# Shaping a nanobody against a CcmA-like protein

The target is the "integral membrane protein CcmA involved in cell shape determination-like protein" from Methanomicrobiales.

Target sequence: MKVYRHGDTYIAPNGSFFDGNVKIDGNFIVPAETHVWGNMVVAGCLELGPGSTVGGSIEAASIVIGHDARIKGPVRVSETATICDNACLHSIRAGGDITLRPGVRIGDVNSAETIFVYGKVTSERLFGRAVKVYGI

Starting nanobody, numbered sequentially rather than by an antibody scheme: EVQLVESGGGLVQAGGSLRLSCAASGSILSLNVNRWYRQAPGKQRELVASINPSGRITYVDSVKGRFTISRDNAENTLYLQMNSLKPEDTAVYYCWDFSISSPQPGYWGQGTQVTVSS

Computed backbone of the complex, before any changes:
Amino acid sequence: MKVYRHGDTYIAPNGSFFDGNVKIDGNFIVPAETHVWGNMVVAGCLELGPGSTVGGSIEAASIVIGHDARIKGPVRVSETATICDNACLHSIRAGGDITLRPGVRIGDVNSAETIFVYGKVTSERLFGRAVKVYGI
Amino acid sequence: EVQLVESGGGLVQAGGSLRLSCAASGSILSLNVNRWYRQAPGKQRELVASINPSGRITYVDSVKGRFTISRDNAENTLYLQMNSLKPEDTAVYYCWDFSISSPQPGYWGQGTQVTVSS
């Protein structure tokens, strides 16, 4: 796997394809339309570019999932998560706040803190210390 | 049956130091997200410091540079070293243990009082 490094941040080149599991000991920035077949384990913050796909699960400290991304396995983060417009996820569990933007489709959503729901979101169950809904 | 027992609180003058401990049983802290929260009278419980399984640490801005979270894996104990204490740090401090792999809610200790006099 070839990635660029700047300090504690690793950056996948445009057009990258990962045919297996990915493990990054730092932050990871993944550009738009990047495809990962396996699981991802990122020690820091993961930014998954728009339209990207992940075939397995994701574990990270925090995550920003770009619009229209698709993740087939569970997402588990110790801190915060932001799920941008129209992304499709299996499920998410976070130790911090979870933000769901309009058009997101997801199964169970579990936050130890607050779940913020903006616009129309399709989900199974929402479990949070608080759930705040805006703009429907 | 996770149990978290905080100790080390007390009364201290402004500018002083305290070290809080949280001994855990029924859970392996190094596999989980561990945090210190605090609650001052009449206020909501707020995050102070967090350490995750990878060892990544975060702090609320008001304690950065003064407080240090750490974990002793052999003793299964979470610590909070509090230096340069201010009266606004007066609160009950709670440790918290949370697995990202389990559906269980996070577990809380009973809390330990920290009082900082001016």

Every structure and binding outcome here is computed rather than measured.

## Arg35 and the binding loops

Would R35H with T58N count as an affinity-maturing change to the nanobody? No, predicted affinity erodes sharply. The binder's Arg35, in CDR1, hydrogen-bonds to the backbone of target Ser78 and Gly95 and forms a salt bridge with target Glu113, while its Thr58 only grazes target Glu79. Histidine is shorter and mostly uncharged, so it probably cannot replace those links. This candidate has no reliable modelled pose, however, and the starting sequence remains the working design.

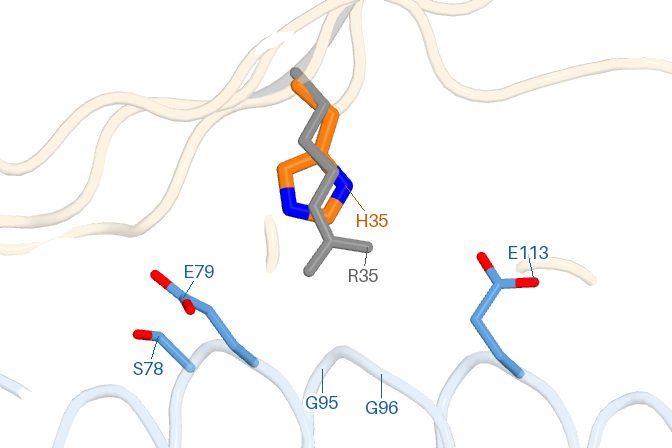
R35H overlaid on the starting pose, with the old side chain in gray, the new one in orange, and target Ser78, Gly95 and Glu113 in blue. Dashes in these pictures mark polar contacts in a single prediction; a bond that most other predictions lack is treated as absent in the text.

Suppose someone swaps in R56K and I100V: is that an upgrade for binding? No, the prediction is a steep downgrade. In the binder's CDR2, Arg56 rests against target Ala61 and pairs with target Glu79, and in CDR3, Ile100 lies against target Glu59, Arg76 and Ser78. Both substitutions keep the chemistry but shorten the side chain. Reach may therefore matter, though the new complex is too uncertain to show where.

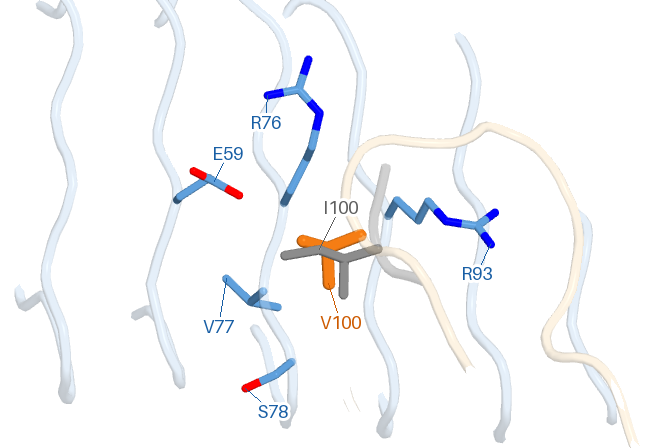
I100V beside target Glu59, Arg76 and Ser78.

Does R56F with I100L hurt binding? No, it is predicted to help, and this candidate becomes the working design. The binder's Phe56 gives up the salt bridge and settles against target Gly44 and Ala61, small loop residues that plausibly leave room for a flat ring. Its Leu100 trades contact with target Glu59 for the hydrophobic Val77, keeping Arg76 and Ser78.

Target Glu79 meanwhile finds new partners: a salt bridge with the binder's Arg35 and a hydrogen bond with its Ser50. The gain could come from the packing or from this polar network, and neither substitution can be credited alone.

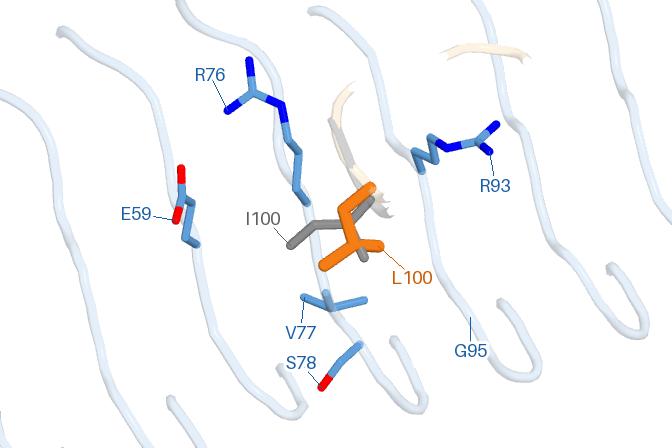
I100L beside target Glu59, Arg76, Val77 and Ser78.

Do V33G and F98Y reduce affinity for the target? Yes, computed affinity falls a long way, and no dependable pose emerges. In the working design, Val33 touches target Ser78, and Phe98 sits against target Arg93, Ala94, Gly95 and Ala112. Glycine removes a packing side chain, while tyrosine adds a hydroxyl that may not fit. Either could be responsible.

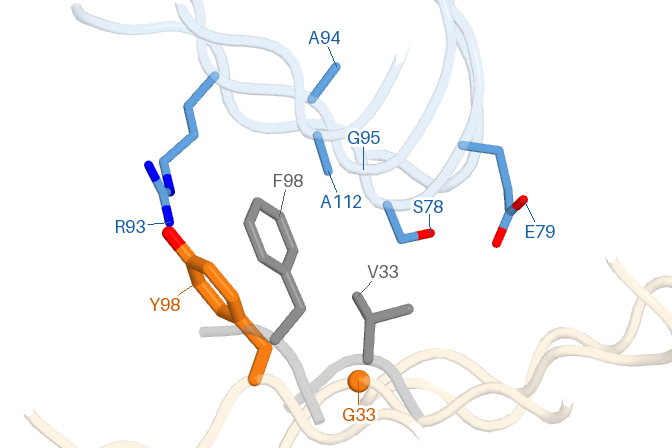
V33G and F98Y overlaid on the working design's pose, near target Ser78, Arg93, Gly95 and Ala112.

Would L31D with S101Y mature affinity? Yes, modelled affinity improves, and both substitutions join the working design. Where the binder's Ser101 only brushed target Arg76, Tyr101 lies against it and hydrogen-bonds to target Glu59. Tyrosine seems well suited to these strand residues, offering a ring to the arginine and a hydroxyl to the carboxylate. The binder's Leu100 also gains a backbone hydrogen bond to target Arg76.

Binder position 31 makes no consistent contact as either leucine or aspartate. Tyr101 is thus the likelier contributor, although this pair does not isolate it.

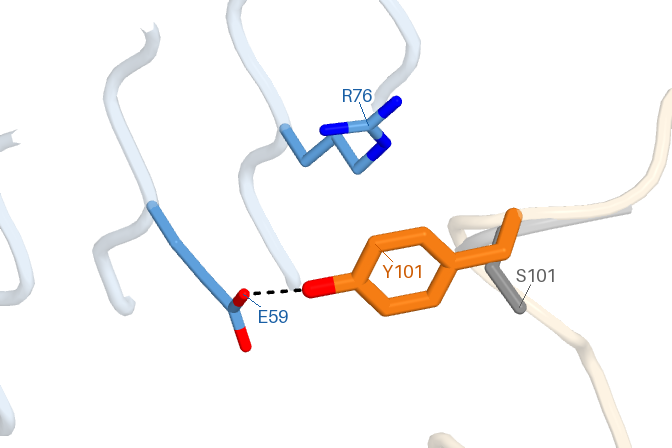
S101Y beside target Glu59 and Arg76.

## Around target Ser78, Glu79 and Glu113

Suppose R35W and T58G go in next: is that an upgrade? No, it is a large predicted downgrade, with no trustworthy placement on the target. The binder's Arg35 now bridges target Glu79 and Glu113 as well as bonding to the target backbone. Tryptophan is bulky and neutral, a poor match for two acids. Glycine at binder position 58 removes only a marginal contact, though it could also loosen CDR2.

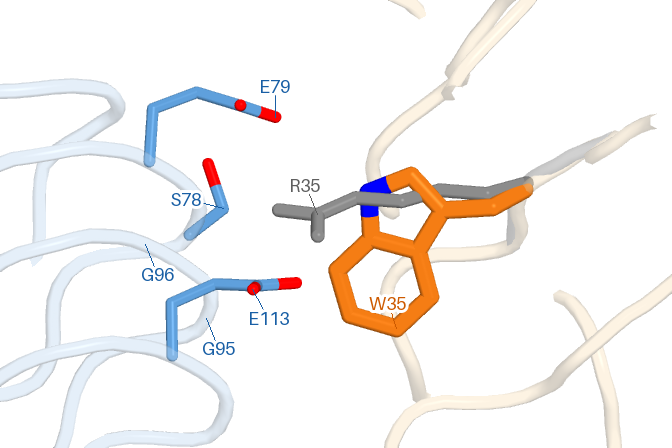
R35W overlaid on the working design's pose, among target Ser78, Glu79, Gly95 and Glu113.

Does S30G with V33T hurt binding? Yes, predicted binding suffers badly. Locally, little changes: binder position 30 has no stable contact before or after, and Thr33 meets target Ser78 as valine did. Elsewhere, the binder's Arg35 loses its salt bridge to target Glu113, and its Leu100 slips off target Ser78. New contacts, from binder Phe56 to target Ala43 and from binder Leu100 to target Glu59, apparently do not compensate. Small CDR1 substitutions may shift how the whole nanobody sits.

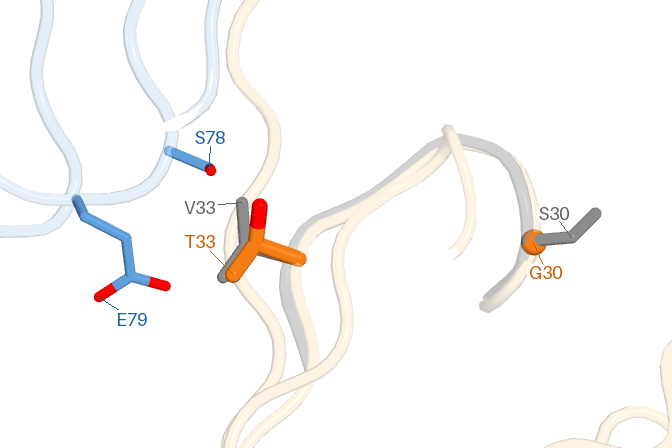
V33T and S30G, shown with target Ser78 and Glu79.

Do N52Y and Y101N reduce affinity? Yes, expected affinity drops steeply, and the binding arrangement is left unresolved. The binder's Asn52 both touches and hydrogen-bonds to target Ser78, in a spot where tyrosine may be too large. At binder position 101, asparagine lacks the ring that covered target Arg76 and probably falls short of target Glu59.

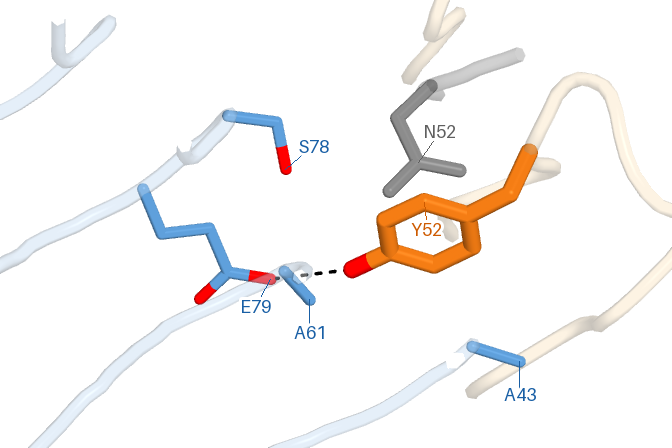
N52Y near target Ala43, Ala61, Ser78 and Glu79.

Would R35Q with Y101N be an affinity-maturing change? No, it greatly erodes predicted affinity and gives no credible pose. Glutamine at binder position 35 can donate hydrogen bonds, but it has no charge to offer target Glu79 and Glu113. Since the binder also loses Tyr101, the cost cannot be divided between the two sites.

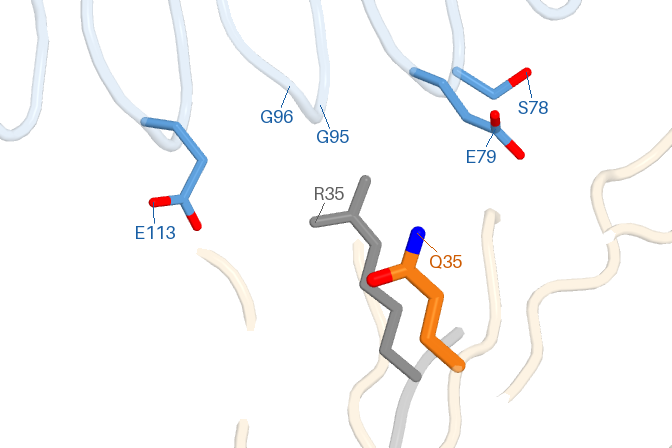
R35Q among target Ser78, Glu79, Gly95 and Glu113.

What if someone swaps in R35D and F98G: does binding get an upgrade? No, the computed result is a severe downgrade, without a settled complex. Aspartate would bring negative charge toward target Glu79 and Glu113, likely turning attraction into repulsion. Glycine strips away the ring that covered the target from Arg93 to Gly95.

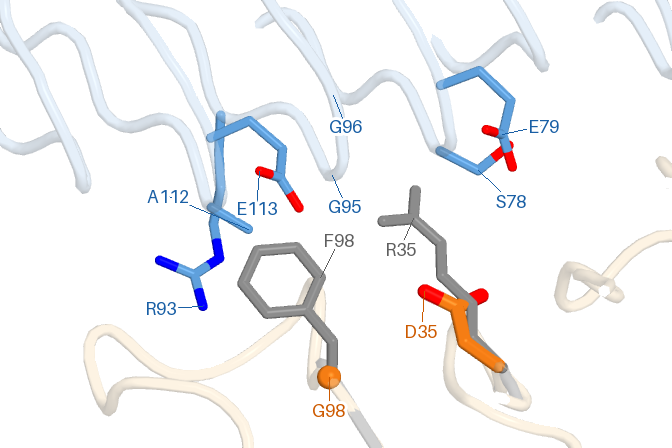
R35D and F98G overlaid on the working design's pose, near target Glu79, Arg93, Gly95 and Glu113.

## CDR3 against target Glu59 and Arg76

Does L100N with Y101L hurt binding? Yes, modelled binding is much weaker, and the pose is uncertain. Asparagine is about the size of leucine but would put a polar amide against target Val77. Leucine at binder position 101 has neither a hydroxyl for target Glu59 nor a flat face for target Arg76. Both sites plausibly end up with mismatched chemistry.

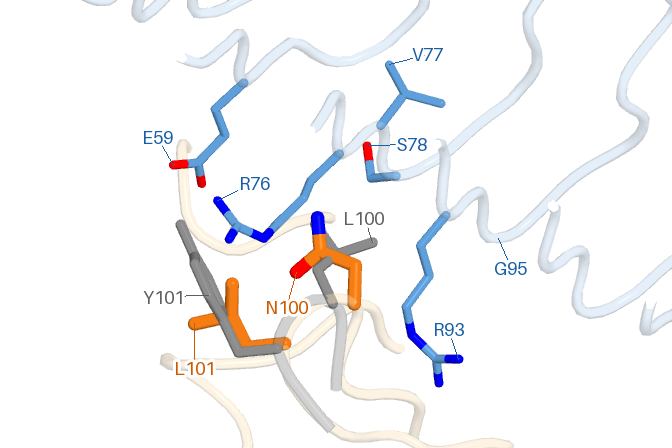
L100N and Y101L beside target Glu59, Arg76, Val77 and Ser78.

Do L100I and Y101S, which restore two starting residues, reduce affinity? Yes, by a wide predicted margin. The binder's Ile100 returns to target Glu59, Arg76 and Ser78, losing the contact with Val77 and the backbone hydrogen bond to Arg76. Its Ser101 only skims target Arg76 and Arg93. The binder still has Asp31 and Phe56, so this candidate shows that Leu100 and Tyr101, taken together, matter to the prediction.

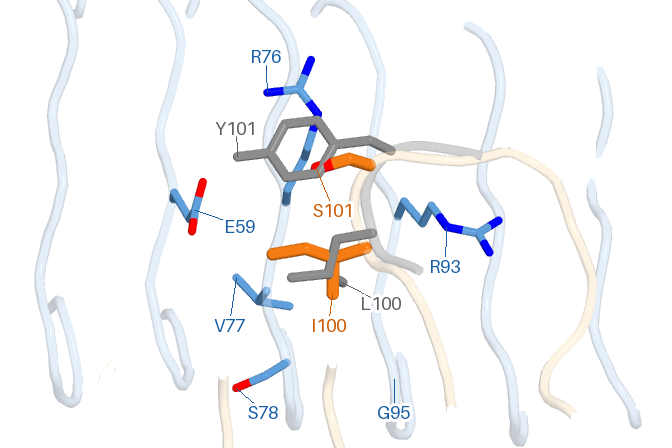
L100I and Y101S beside target Glu59, Arg76, Val77 and Arg93.

Would S99H with L100N mature affinity? No, computed affinity erodes heavily, and the nanobody cannot be placed with confidence. Its Ser99 holds target Arg93 through a backbone hydrogen bond, which histidine could in principle keep, though the larger side chain might crowd the loop. Both candidates carrying Asn100 fare poorly, which fits a hydrophobic preference there without proving it.

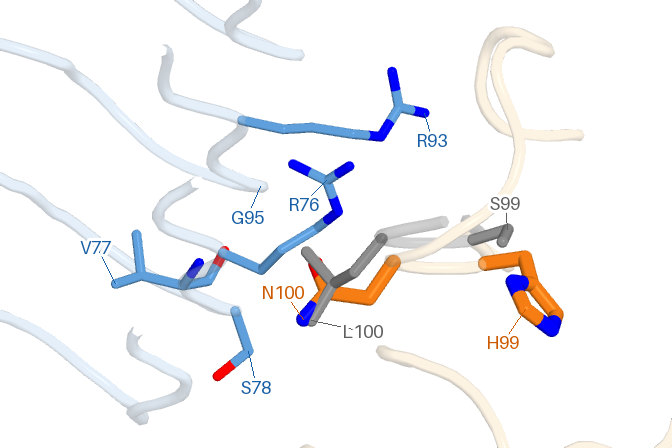
S99H and L100N near target Arg76, Val77, Ser78 and Arg93.

Suppose the substitutions are N52L and Y101Q: are they an upgrade? No, a major downgrade is predicted, with no clear docking arrangement. Leucine roughly matches the size of the binder's Asn52, but its side chain cannot hydrogen-bond to target Ser78. Glutamine keeps polarity at binder position 101 while giving up the aromatic surface against target Arg76. Either loss might explain the result.

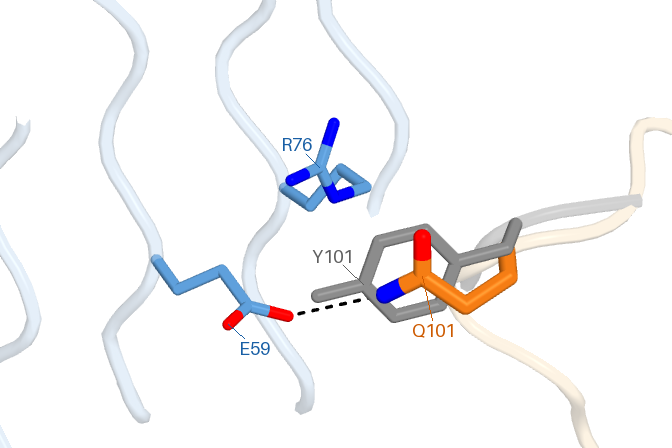
Y101Q beside target Glu59 and Arg76.

## The aromatic contacts and target Arg93

Does F98K with S102L hurt binding? Yes, it is expected to hurt a great deal, and no convincing complex is modelled. Lysine replaces the binder's Phe98 ring with a flexible, positive side chain next to target Arg93, which may repel it. The binder's Ser102 makes a backbone hydrogen bond to that same arginine, and a bulkier leucine could disturb the loop shape that supports it.

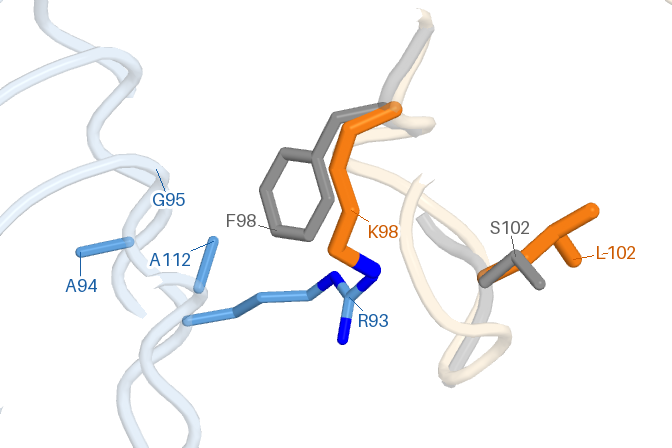
F98K and S102L overlaid on the working design's pose, near target Arg93, Ala94, Gly95 and Ala112.

Do W96Y and S99P reduce affinity? Yes, predicted affinity is far lower. The binder's Trp96 leans on target Ala112, which the smaller Tyr96 scarcely reaches. Binder Pro99 keeps the backbone hydrogen bond to target Arg93, and binder Arg35 gains packing against target Gly95, but binder Leu100 loses its backbone bond to target Arg76. Thinner packing, a loop constrained by proline, or both could account for the drop.

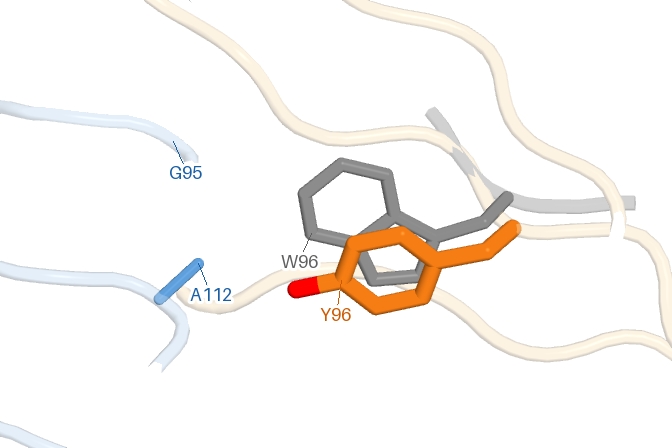
W96Y beside target Gly95 and Ala112.

Would F56I with Y101F count as affinity maturation? No, modelled affinity declines, though less drastically than for the previous candidate. The binder's Ile56 makes only glancing contact with target Ala43, Gly44 and Ala61. Its Phe101 sits against target Glu59 and Arg76 but has no hydroxyl to bond with the glutamate. The interface appears to survive with a poorer fit at both sites.

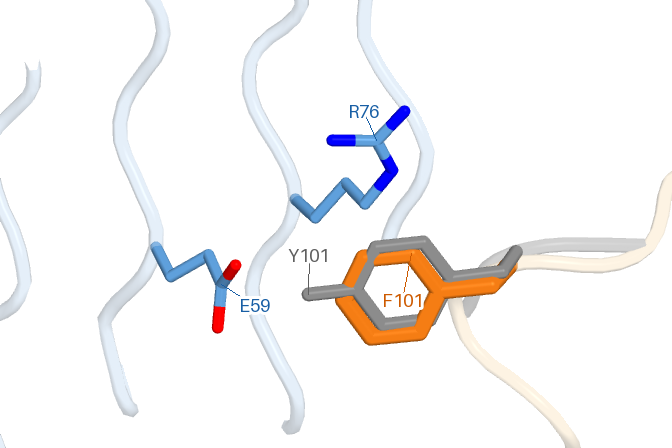
Y101F beside target Glu59 and Arg76.

Suppose Y101F comes with W96E instead: is that an upgrade? No, it is a deep predicted downgrade, and the pose becomes unreliable. Glutamate removes the broad ring against target Ala112 and may put negative charge near target Glu113. Because Y101F also appears in the previous, milder loss, W96E is the likelier cause of the extra damage.

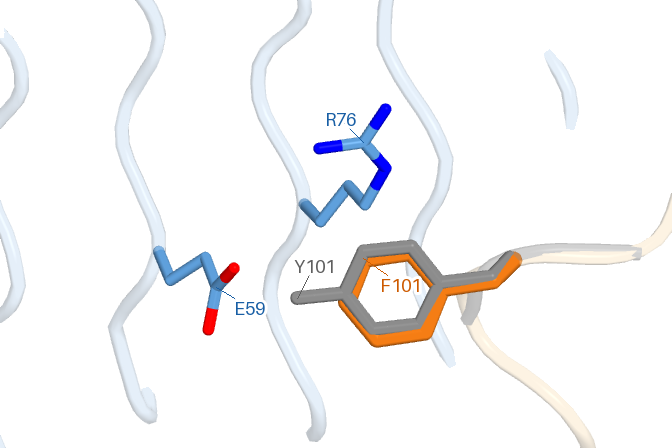
Y101F shown with target Glu59 and Arg76.

## The whole interface

The best design overall carries L31D, R56F, I100L and S101Y. Its predicted binding is far better than that of the starting nanobody, although its interface is modelled with only moderate confidence.

Final sequence: EVQLVESGGGLVQAGGSLRLSCAASGSILSDNVNRWYRQAPGKQRELVASINPSGFITYVDSVKGRFTISRDNAENTLYLQMNSLKPEDTAVYYCWDFSLYSPQPGYWGQGTQVTVSS

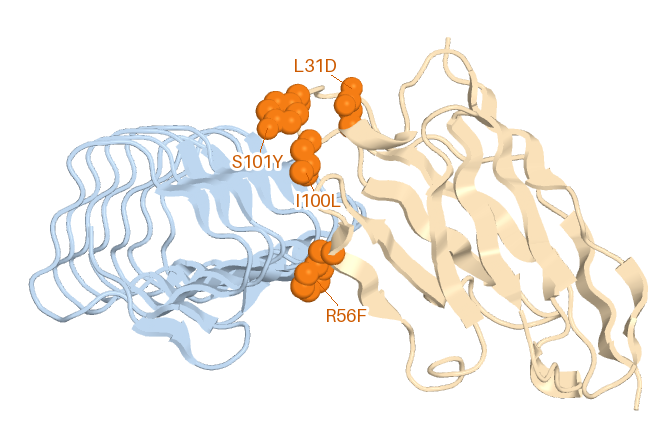
The final complex, with the target in pale blue, the binder in pale orange, and the side chains from L31D, R56F, I100L and S101Y as orange spheres.

Every candidate changes two residues, so preferences at single positions are inferences. The predictions favor a long, positive side chain at binder position 35, where arginine links target Glu79 and Glu113 with the backbone of target Ser78 and Gly95. The binder's Tyr37, Ser50 and Asn52 add hydrogen bonds around it, and its Val33 supplies compact nonpolar packing.

They also favor aromatic rings over the target's small residues: binder Phe56 on target Gly44 and Ala61, binder Trp96 on target Ala112, and binder Phe98 on target Ala94 and Gly95. Further along CDR3, they favor leucine at 100 against target Val77, and tyrosine at 101 to engage both target Arg76 and Glu59. That loop should keep the shape that allows backbone hydrogen bonds from its Ser99, Ser102 and Gln104 to target Arg93, and from its Leu100 to target Arg76.

The changes to avoid in the binder, by these predictions, are neutralizing or reversing the charge at 35, shrinking the rings or replacing them with charged groups, making 33 or 100 polar, and giving up the hydrogen bonds at 52 and 101.